# Interface changes in a minibinder designed against a Phascolarctobacterium thioesterase domain-containing protein

The starting design was a 66-residue minibinder that laid two helices against a thioesterase domain-containing protein from Phascolarctobacterium. All structures and binding outcomes described here were computed, and none was measured.

Target sequence: MVEAEKIKAKVSEIYSHNNFMQECGIYIVDMSCGSATVAVKVDPERHANLNGMAHGGLVATLADNATGIAGATIGKRVVTSTIATDFIKGAPVGTTISATSRITHADDRLVTINIEVRDLDNDTLVAKATAAMIVVDTFAGIPEKW

Starting design: SSKKELQLIMAIFPFAEEFRKAGGNGIKLHVKLHDAMMDLKAQGKTAEEIYETLKAIFEREMAKLN

In silico complex, binder last:
């Protein structure tokens, strides 16, 4: 939809200013109302643990970035209160992993989110996470539903 | 420059969406196009050269669905 493309462009512009995301090499690959998917290629020199797998911190960071963006897709600026990540399977260096967030509840104070992290090359589940996010502002021009 | 980079990044979304609507894996195509873009940028390619390559990749992947 043309309207959906305008909203996606607006969210992408907002997150183009997120220096932490840029430093990690994290990028947006999909958005819908209440959901976002981000990806990162696991870099052997920046992202690996001592076993040649994606560092648990990278996995958790990817999940957290997906939550912030999901909030923005419903016009809400959020900050993380809690994020709990259950690590299921390692993702080898050189693979691309994705985190997909889906809002489970939203009001003017709180957003709760489920996140799934997957290895896109091996088609395996890497982690599941849940998050509680605090609403601290709104984004003009992004409706709550679209 | 940064405006051109954002425009290039935003060009990938319609390709991935069209691929998904045709029955393909849109997220995997987006990742493939992003990787190609980063590789071509590291080679010093222009935004126009990068776009043409991404479009060629998209067209090739679309053809595989038929």
């Amino acid at each position: 939809m043309v309207e959906a493309e305008k909203i996606k462009a607006k969210v992408s512009e907002i997150y183009s200013h997120n220096n932490f995301m840029q430093e990690c090499g994290i990028y947006i690959v999909d958005m819908s109302c209440g959901s976002a998917t981000v990806a990162v290629k696991v870099d052997p020199e920046r992202h690996a643990n001592l076993n040649g797998m994606a560092h648990g911190g990278l996995v958790a960071t990817l999940a957290d970035n997906a939550t912030g963006i999901a909030g923005a897709t419903i016009g809400k600026r959020v900050v993380t209160s809690t994020i709990a990540t259950d690590f299921i399977k390692g993702a080898p260096v050189g693979t691309t992993i994705s985190a997909t967030s889906r809002i489970t509840h939203a009001d003017d104070r709180l957003v709760t989110i489920n996140i799934e992290v997957r290895d896109l090359d091996n088609d395996t589940l890497v982690a599941k996470a849940t998050a509680a996010m605090i609403v601290v502002d709104t984004f003009a021009g992004i409706p709550e539903k679209w | 420059s940064s405006k051109k980079e954002l425009q290039l990044i935003m060009a990938i979304f319609p390709f991935a969406e069209e691929f998904r609507k045709a029955g393909g894996n849109g997220i995997k195509l987006h990742v493939k196009l992003h990787d190609a873009m980063m590789d071509l940028k590291a080679q010093g390619k222009t935004a126009e050269e990068i776009y043409e390559t991404l479009k060629a990749i998209f067209e090739r992947e679309m053809a595989k669905l038929n």

On binder helix 1, L6 and M10 rested against target helix residues E13 and A9, respectively, while F13 covered target strand residues I28, V29 and M31. On helix 2, I27 met target L120, and K28 formed a hydrogen bond to that residue's backbone and a salt bridge with target D123. Binder H30 lay against target V29 and hydrogen-bonded to the target backbone at I28 and V29. Binder V31 and H34 contacted target T96 and Y27, respectively.

Each round modified the working design, meaning the best design up to that point. All changes refer to the binder.

## Helix 1 and the facing target surface

In round 1, the R20K variant was predicted to bind about as well as the working design. Neither arginine nor lysine made lasting contact with the target, and the exchange conserved the positive charge, which may explain the neutral result. The change was not kept.

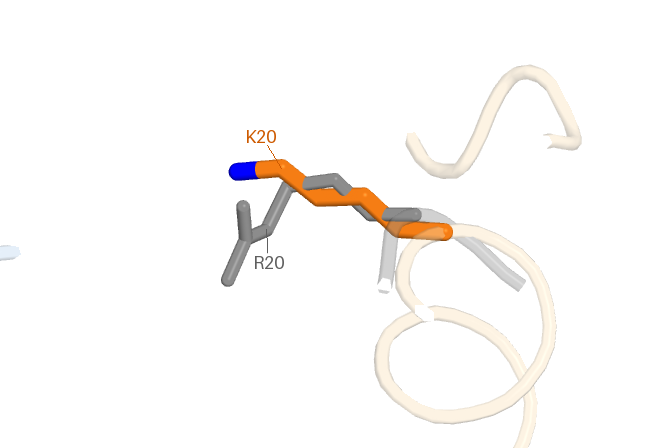
R20K, with the old side chain gray and the new one orange; target residues, blue in close-ups, are too distant to appear. Here and below, any dashes link polar atoms that lie close in one sampled model; a bond that most other predictions lack is treated as absent in the text.

Predicted binding under M10F, in round 2, was impaired. Phenylalanine retained the methionine's contact with target A9 and also reached target S12, but binder L6 lost target E13. The rigid ring may have fitted the target helix less easily than flexible methionine, which stayed.

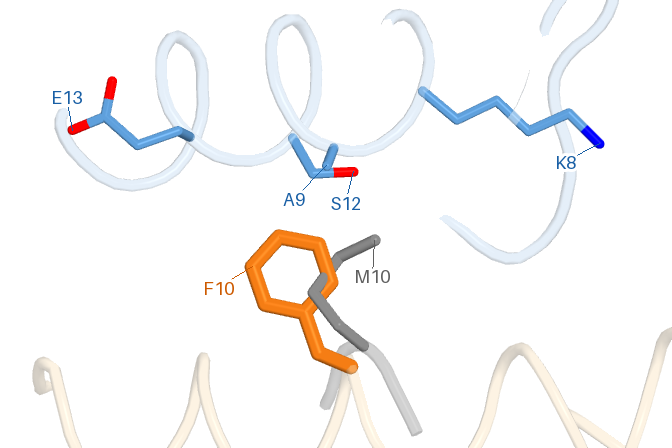
M10F beside target K8, A9, S12 and E13.

In round 3, F13K was expected to lower affinity sharply and was discarded. Lysine hydrogen-bonded to target S12 but gave up the ring's packing against target I28, V29 and M31. Binder L6, M10 and I27 also lost their contacts, suggesting that a charged side chain on this largely nonpolar patch unsettled the wider interface.

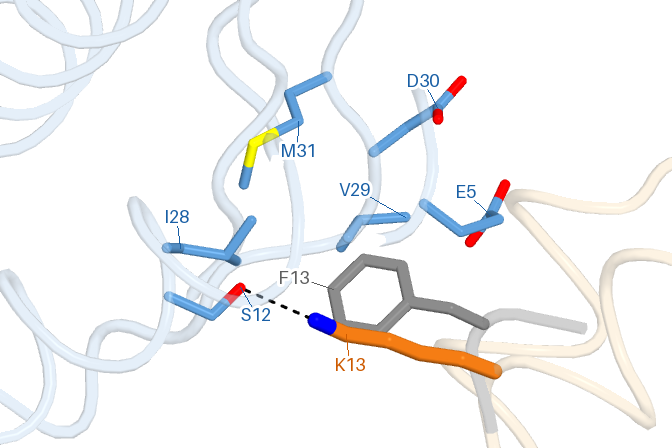
F13K with target E5, S12 and I28 through M31.

## The target strands and both binder helices

Round 4 tested V31A/D35P, with little effect on affinity expected. The valine's contact with target T96 gave way to a backbone hydrogen bond between alanine and target Y27, and proline rested against that tyrosine, which aspartate had only grazed. Binder L6 and K28 gained packing against target S12 and L120, respectively, while binder F13 lost target I28. Gains and losses may have balanced, and neither change was adopted.

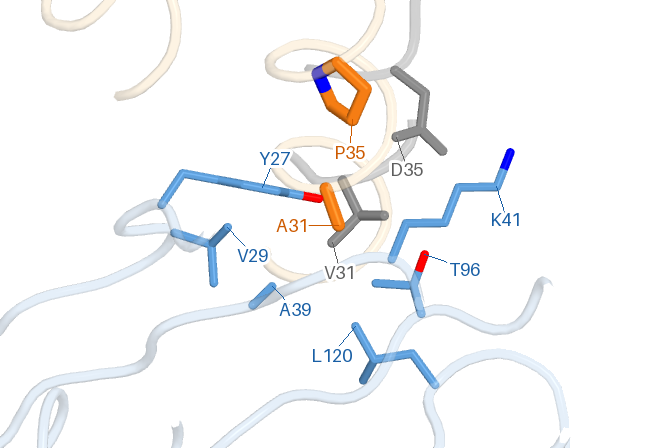
V31A/D35P among target residues including Y27, K41 and T96.

In round 5, the H34G variant was predicted to bind far more weakly than the working design and was rejected. Histidine had lain against target Y27, whereas the glycine variant could not be placed reliably on the target, leaving its contacts unknown. Glycine offers no side chain for packing and tends to destabilize helices, and either property could have contributed.

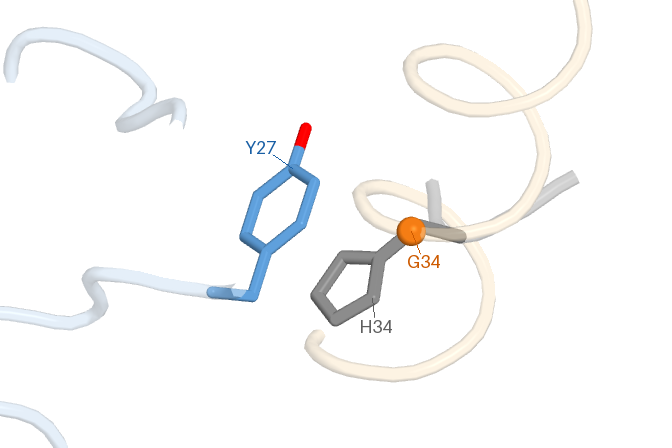
H34G next to target Y27.

Modelled binding under H30F/V31P/H34Y, in round 6, was weakened, and the set was dropped. Phenylalanine contacted target Y27 and V29 but could not reproduce the hydrogen bonds from binder H30 to the target backbone. Proline still met target T96, and tyrosine still met target Y27. Binder L6 gained target S12, but binder F13 lost target M31 and binder K28 lost its hydrogen bond. The missing bonds or a proline-distorted helix may have been responsible.

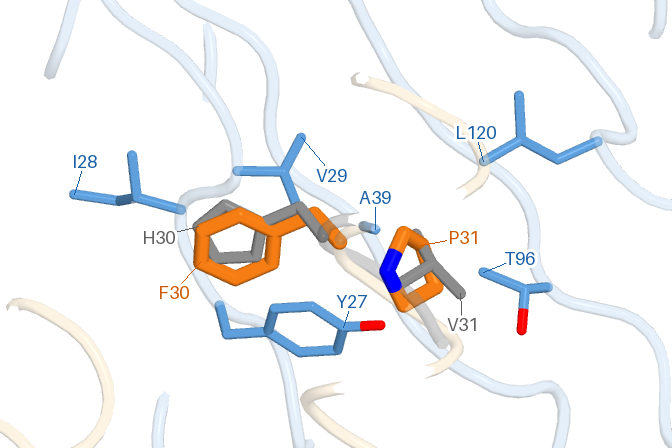
H30F/V31P with target residues including Y27, I28, V29 and T96.

In round 7, F13L/I27V was expected to reduce affinity and was not retained. Leucine only brushed target S12 and V29, leaving the patch formerly under phenylalanine poorly covered. Valine kept target L120 and added target V29, and binder H30 gained target Y27. These additions apparently did not offset the missing ring, although neither change was tested alone.

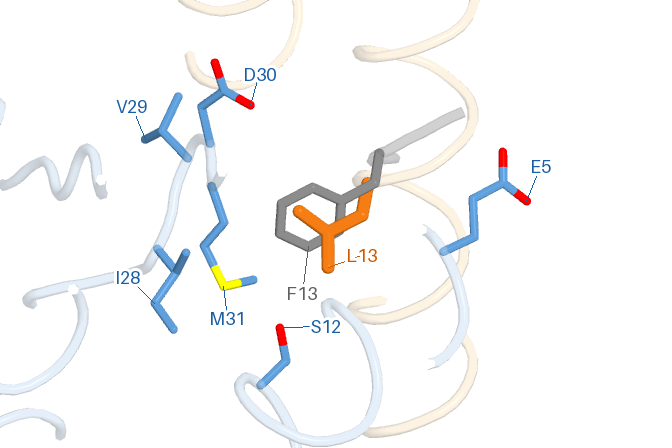
F13L facing target E5, S12 and I28 through M31.

## The interface margins and the target helix

Round 8 introduced I9Q/E17D/M38E, and the computed effect on affinity was beneficial. None of these positions held a stable target contact before or after, although binder L6 gained target S12. Replacing possibly exposed hydrophobic residues with polar ones may have suited the binder's fold, but the contacts explained little and no single change could be credited. All three entered the working design.

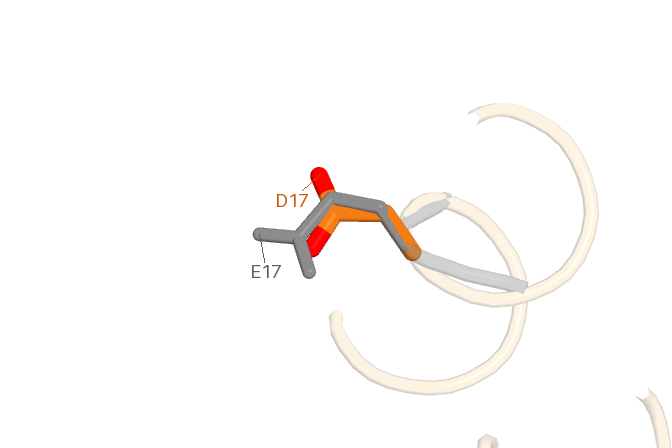
E17D, with no target residue near enough to be shown.

In round 9, the L6R/F13V variant was predicted to bind much less well than the new working design and was discarded. Leucine had rested against target S12 and E13, whereas arginine only skimmed target E13 and S16. Valine kept none of the phenylalanine's strand contacts, probably because it was too short. Binder M10 also parted from target A9 and S12, although binder I27 gained target V29.

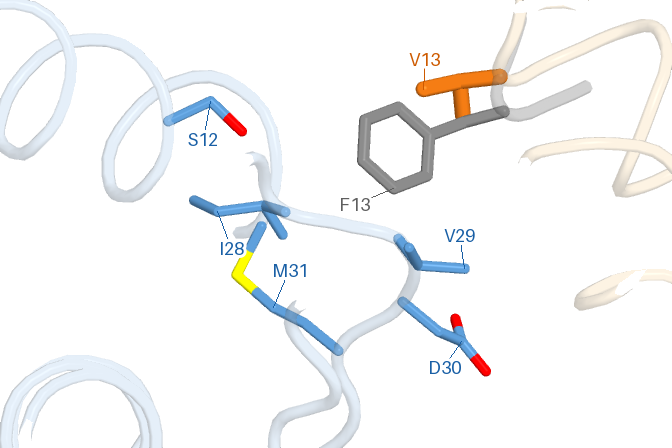
F13V opposite target S12 and I28 through M31.

Predicted binding under P14K, in round 10, was improved, and the change was carried forward. Neither residue engaged the target steadily, and binder L6 and M10 lost target E13 and S12, respectively, so the contacts did not account for the gain. Lysine restores the backbone amide hydrogen that proline lacks, which may have made helix 1 more regular beside binder F13.

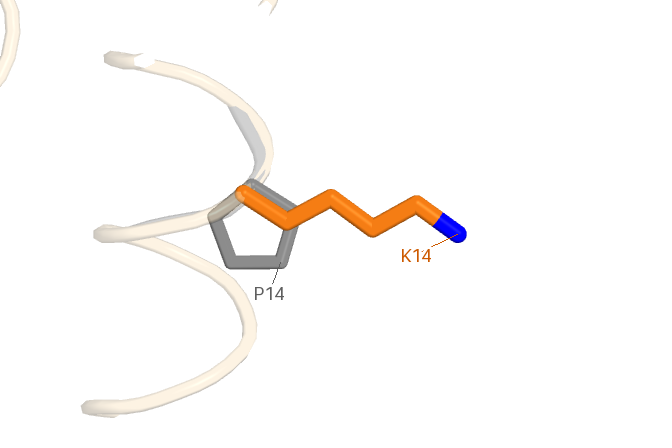
P14K, with no target residue within drawing distance.

In round 11, L6I/M10Q/I27M was expected to lower affinity substantially and was rejected. Isoleucine lost the leucine's contact with target S12 and scarcely reached target E13. Glutamine only grazed target A9, where methionine had by then lain against target K8 and A9. The new methionine at position 27 kept target L120 and added V29, but binder F13 lost target M31 and binder K28 lost its salt bridge. Both helices thus appeared less well seated.

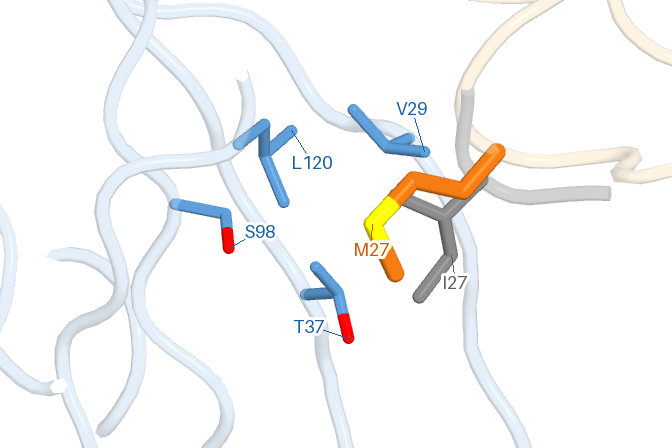
I27M among target V29, T37, S98 and L120.

Round 12 tested I12M/T46S, with a favorable predicted effect on affinity. Neither position 12 in helix 1 nor position 46 in a loop had a persistent target contact with either side chain. Binder M10, however, now reached target E5, which suggested an indirect adjustment of helix 1. Both changes joined the working design, with their separate contributions unresolved.

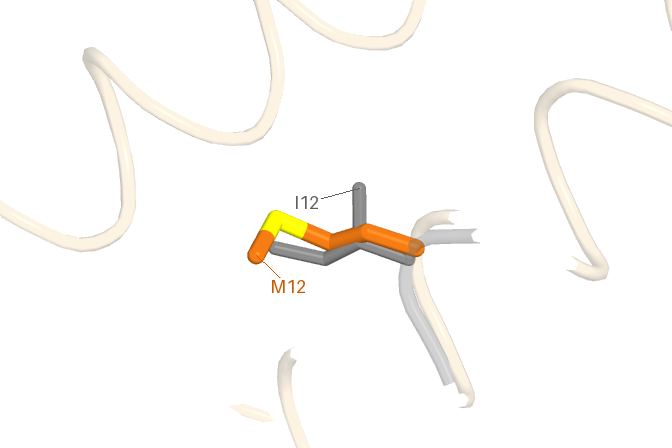
I12M, with no target residue close enough to appear.

In round 13, the S1L/M10I/H34K variant was computed to bind far worse than the working design and was set aside. Leucine gave the previously unengaged N-terminus a contact with target S16, and lysine lay against target Y27 as histidine had. Isoleucine kept target A9 but lost the methionine's reach to target E5 and K8. That shorter reach and the loss of a ring at position 34 were both plausible causes.

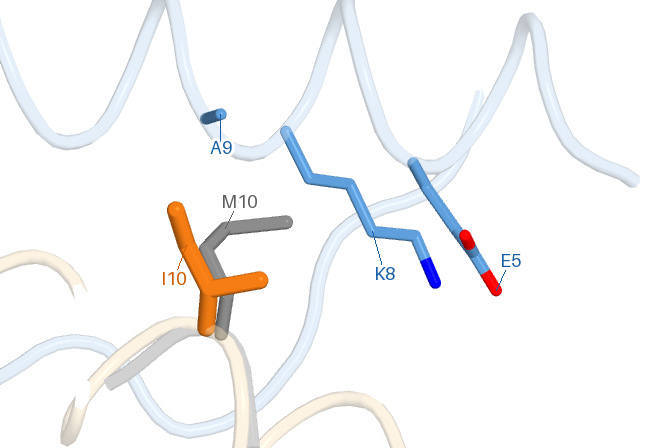
M10I beside target E5, K8 and A9.

## The target surface around Y27, V29 and M31

Predicted binding under F13W/H30Y, in round 14, was impaired. Tryptophan kept target M31 but traded packing at target I28 and V29 for target K8 and A9 and a hydrogen bond to the V29 backbone. Tyrosine contacted target Y27 and V29 and bonded to the target backbone at I28, where histidine had used V29. Binder Q9 and I27 gained contacts, but binder M10 lost target K8 and A9, perhaps displaced by the larger indole. The pair was not kept.

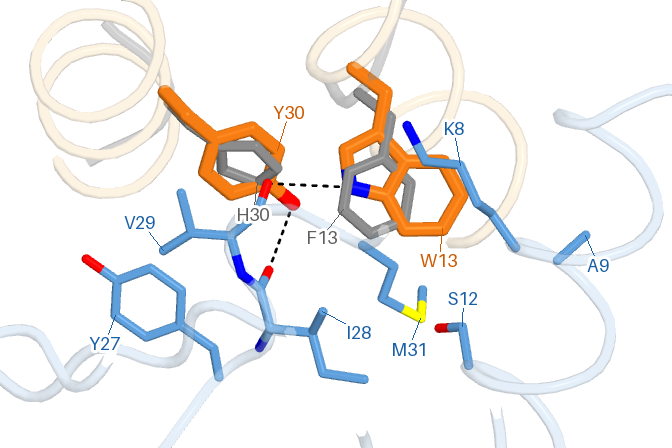
F13W/H30Y with target residues including K8, A9, Y27, I28, V29 and M31.

In round 15, F13N/D35N was expected to weaken affinity greatly and was discarded. Asparagine at position 13 made only glancing contact with target S12 and M31, while position 35 remained at the fringe of target Y27. Binder L6 and I27 gained contacts, and binder M10 lost target E5. The likeliest cause was that a small polar side chain could not replace phenylalanine on the strand.

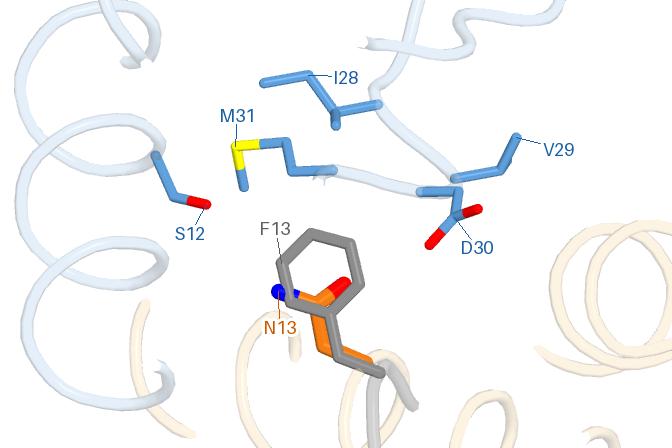
F13N near target S12 and I28 through M31.

Round 16 introduced S1T/V31S, and the modelled effect on affinity was detrimental. Threonine made a new contact with target S16, serine exchanged the valine's packing against target T96 for a hydrogen bond to target Y27, and binder I27 gained target V29 and T37. Losing the T96 contact had been tolerated in round 4, so the cost may instead have come from partly burying a hydroxyl. Neither change was retained.

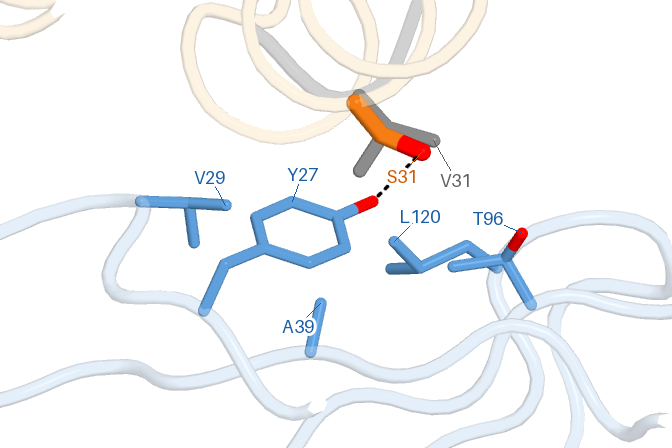
V31S among target Y27, V29, A39, T96 and L120.

In round 17, the F13Y/D35N variant was predicted to bind about as well as the working design, which was left unchanged. Tyrosine preserved the contacts with target I28, V29 and M31, reached target K8 and hydrogen-bonded to target S12. Position 35 again only brushed target Y27. Because round 15 shared both the background and D35N, the large difference between these variants isolated tyrosine versus asparagine at position 13.

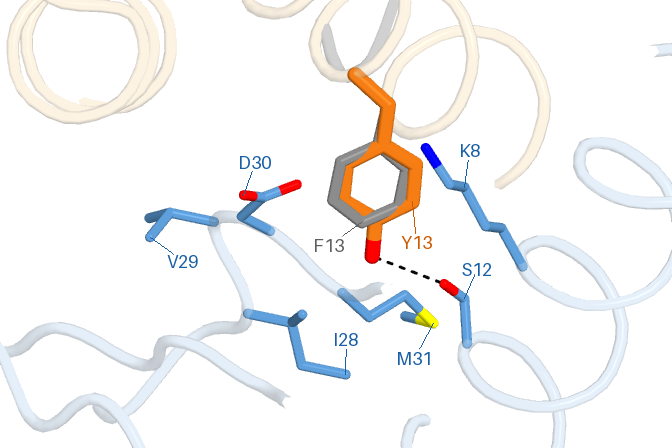
F13Y with target K8, S12 and I28 through M31.

Computed binding under Q9P/F13W/V31I, in round 18, was severely impaired, and the set was rejected. Proline lost the glutamine's faint contact with target S12 and I28. Tryptophan kept the phenylalanine's partners and added target K8 and D30, while isoleucine kept target T96 and added A39. However, binder M10 lost target E5 and K8, and binder I27 lost target L120. Extra bulk or a proline within helix 1 may have shifted the binder.

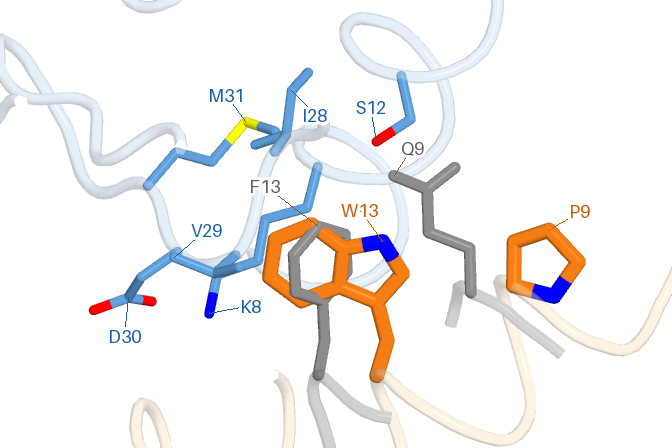
Q9P/F13W alongside target K8, S12 and I28 through M31.

## The complete interface

The best design overall emerged from round 12 and carried I9Q/I12M/P14K/E17D/M38E/T46S. It was predicted to bind far better than the starting design, and its interface was modelled with confidence.

Final design: SSKKELQLQMAMFKFADEFRKAGGNGIKLHVKLHDAMEDLKAQGKSAEEIYETLKAIFEREMAKLN

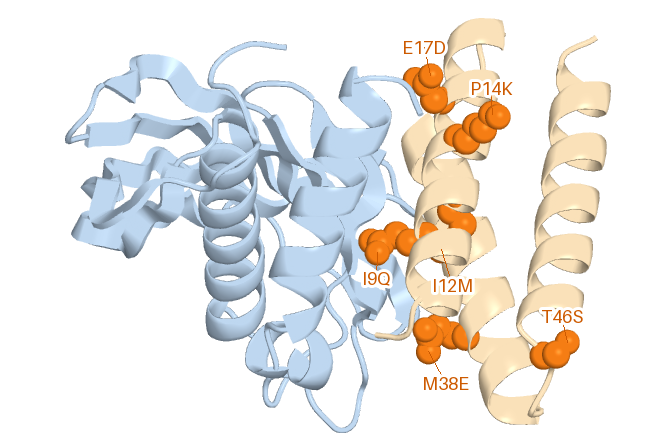
The final complex, with the target pale blue, the binder pale orange and side chains that differ from the start as orange spheres.

On helix 1, the predictions favored a six-membered aromatic ring at binder position 13, either phenylalanine or tyrosine, covering target I28, V29 and M31. They also favored a long, flexible methionine at position 10 along target E5, K8 and A9.

On helix 2, the favored arrangement placed binder H30 within hydrogen-bonding reach of the target V29 backbone and binder H34 against target Y27. Aliphatic binder residues I27 and V31 met target L120 and T96, respectively, and binder K28 supplied a positive charge for target D123 and a hydrogen bond to the target L120 backbone. These preferences were less certain, because position 28 was never varied and positions 27, 30 and 31 changed only in combinations.

The predictions disfavored lysine at binder position 13, phenylalanine at 10 and glycine at 34, each tested alone. Combinations that put smaller residues or tryptophan at 13, or larger rings at 30, also fared worse, and new contacts often came with the loss of established ones. Every predicted improvement left the main interface side chains in place and changed positions without stable target contact, including removal of the proline beside binder F13.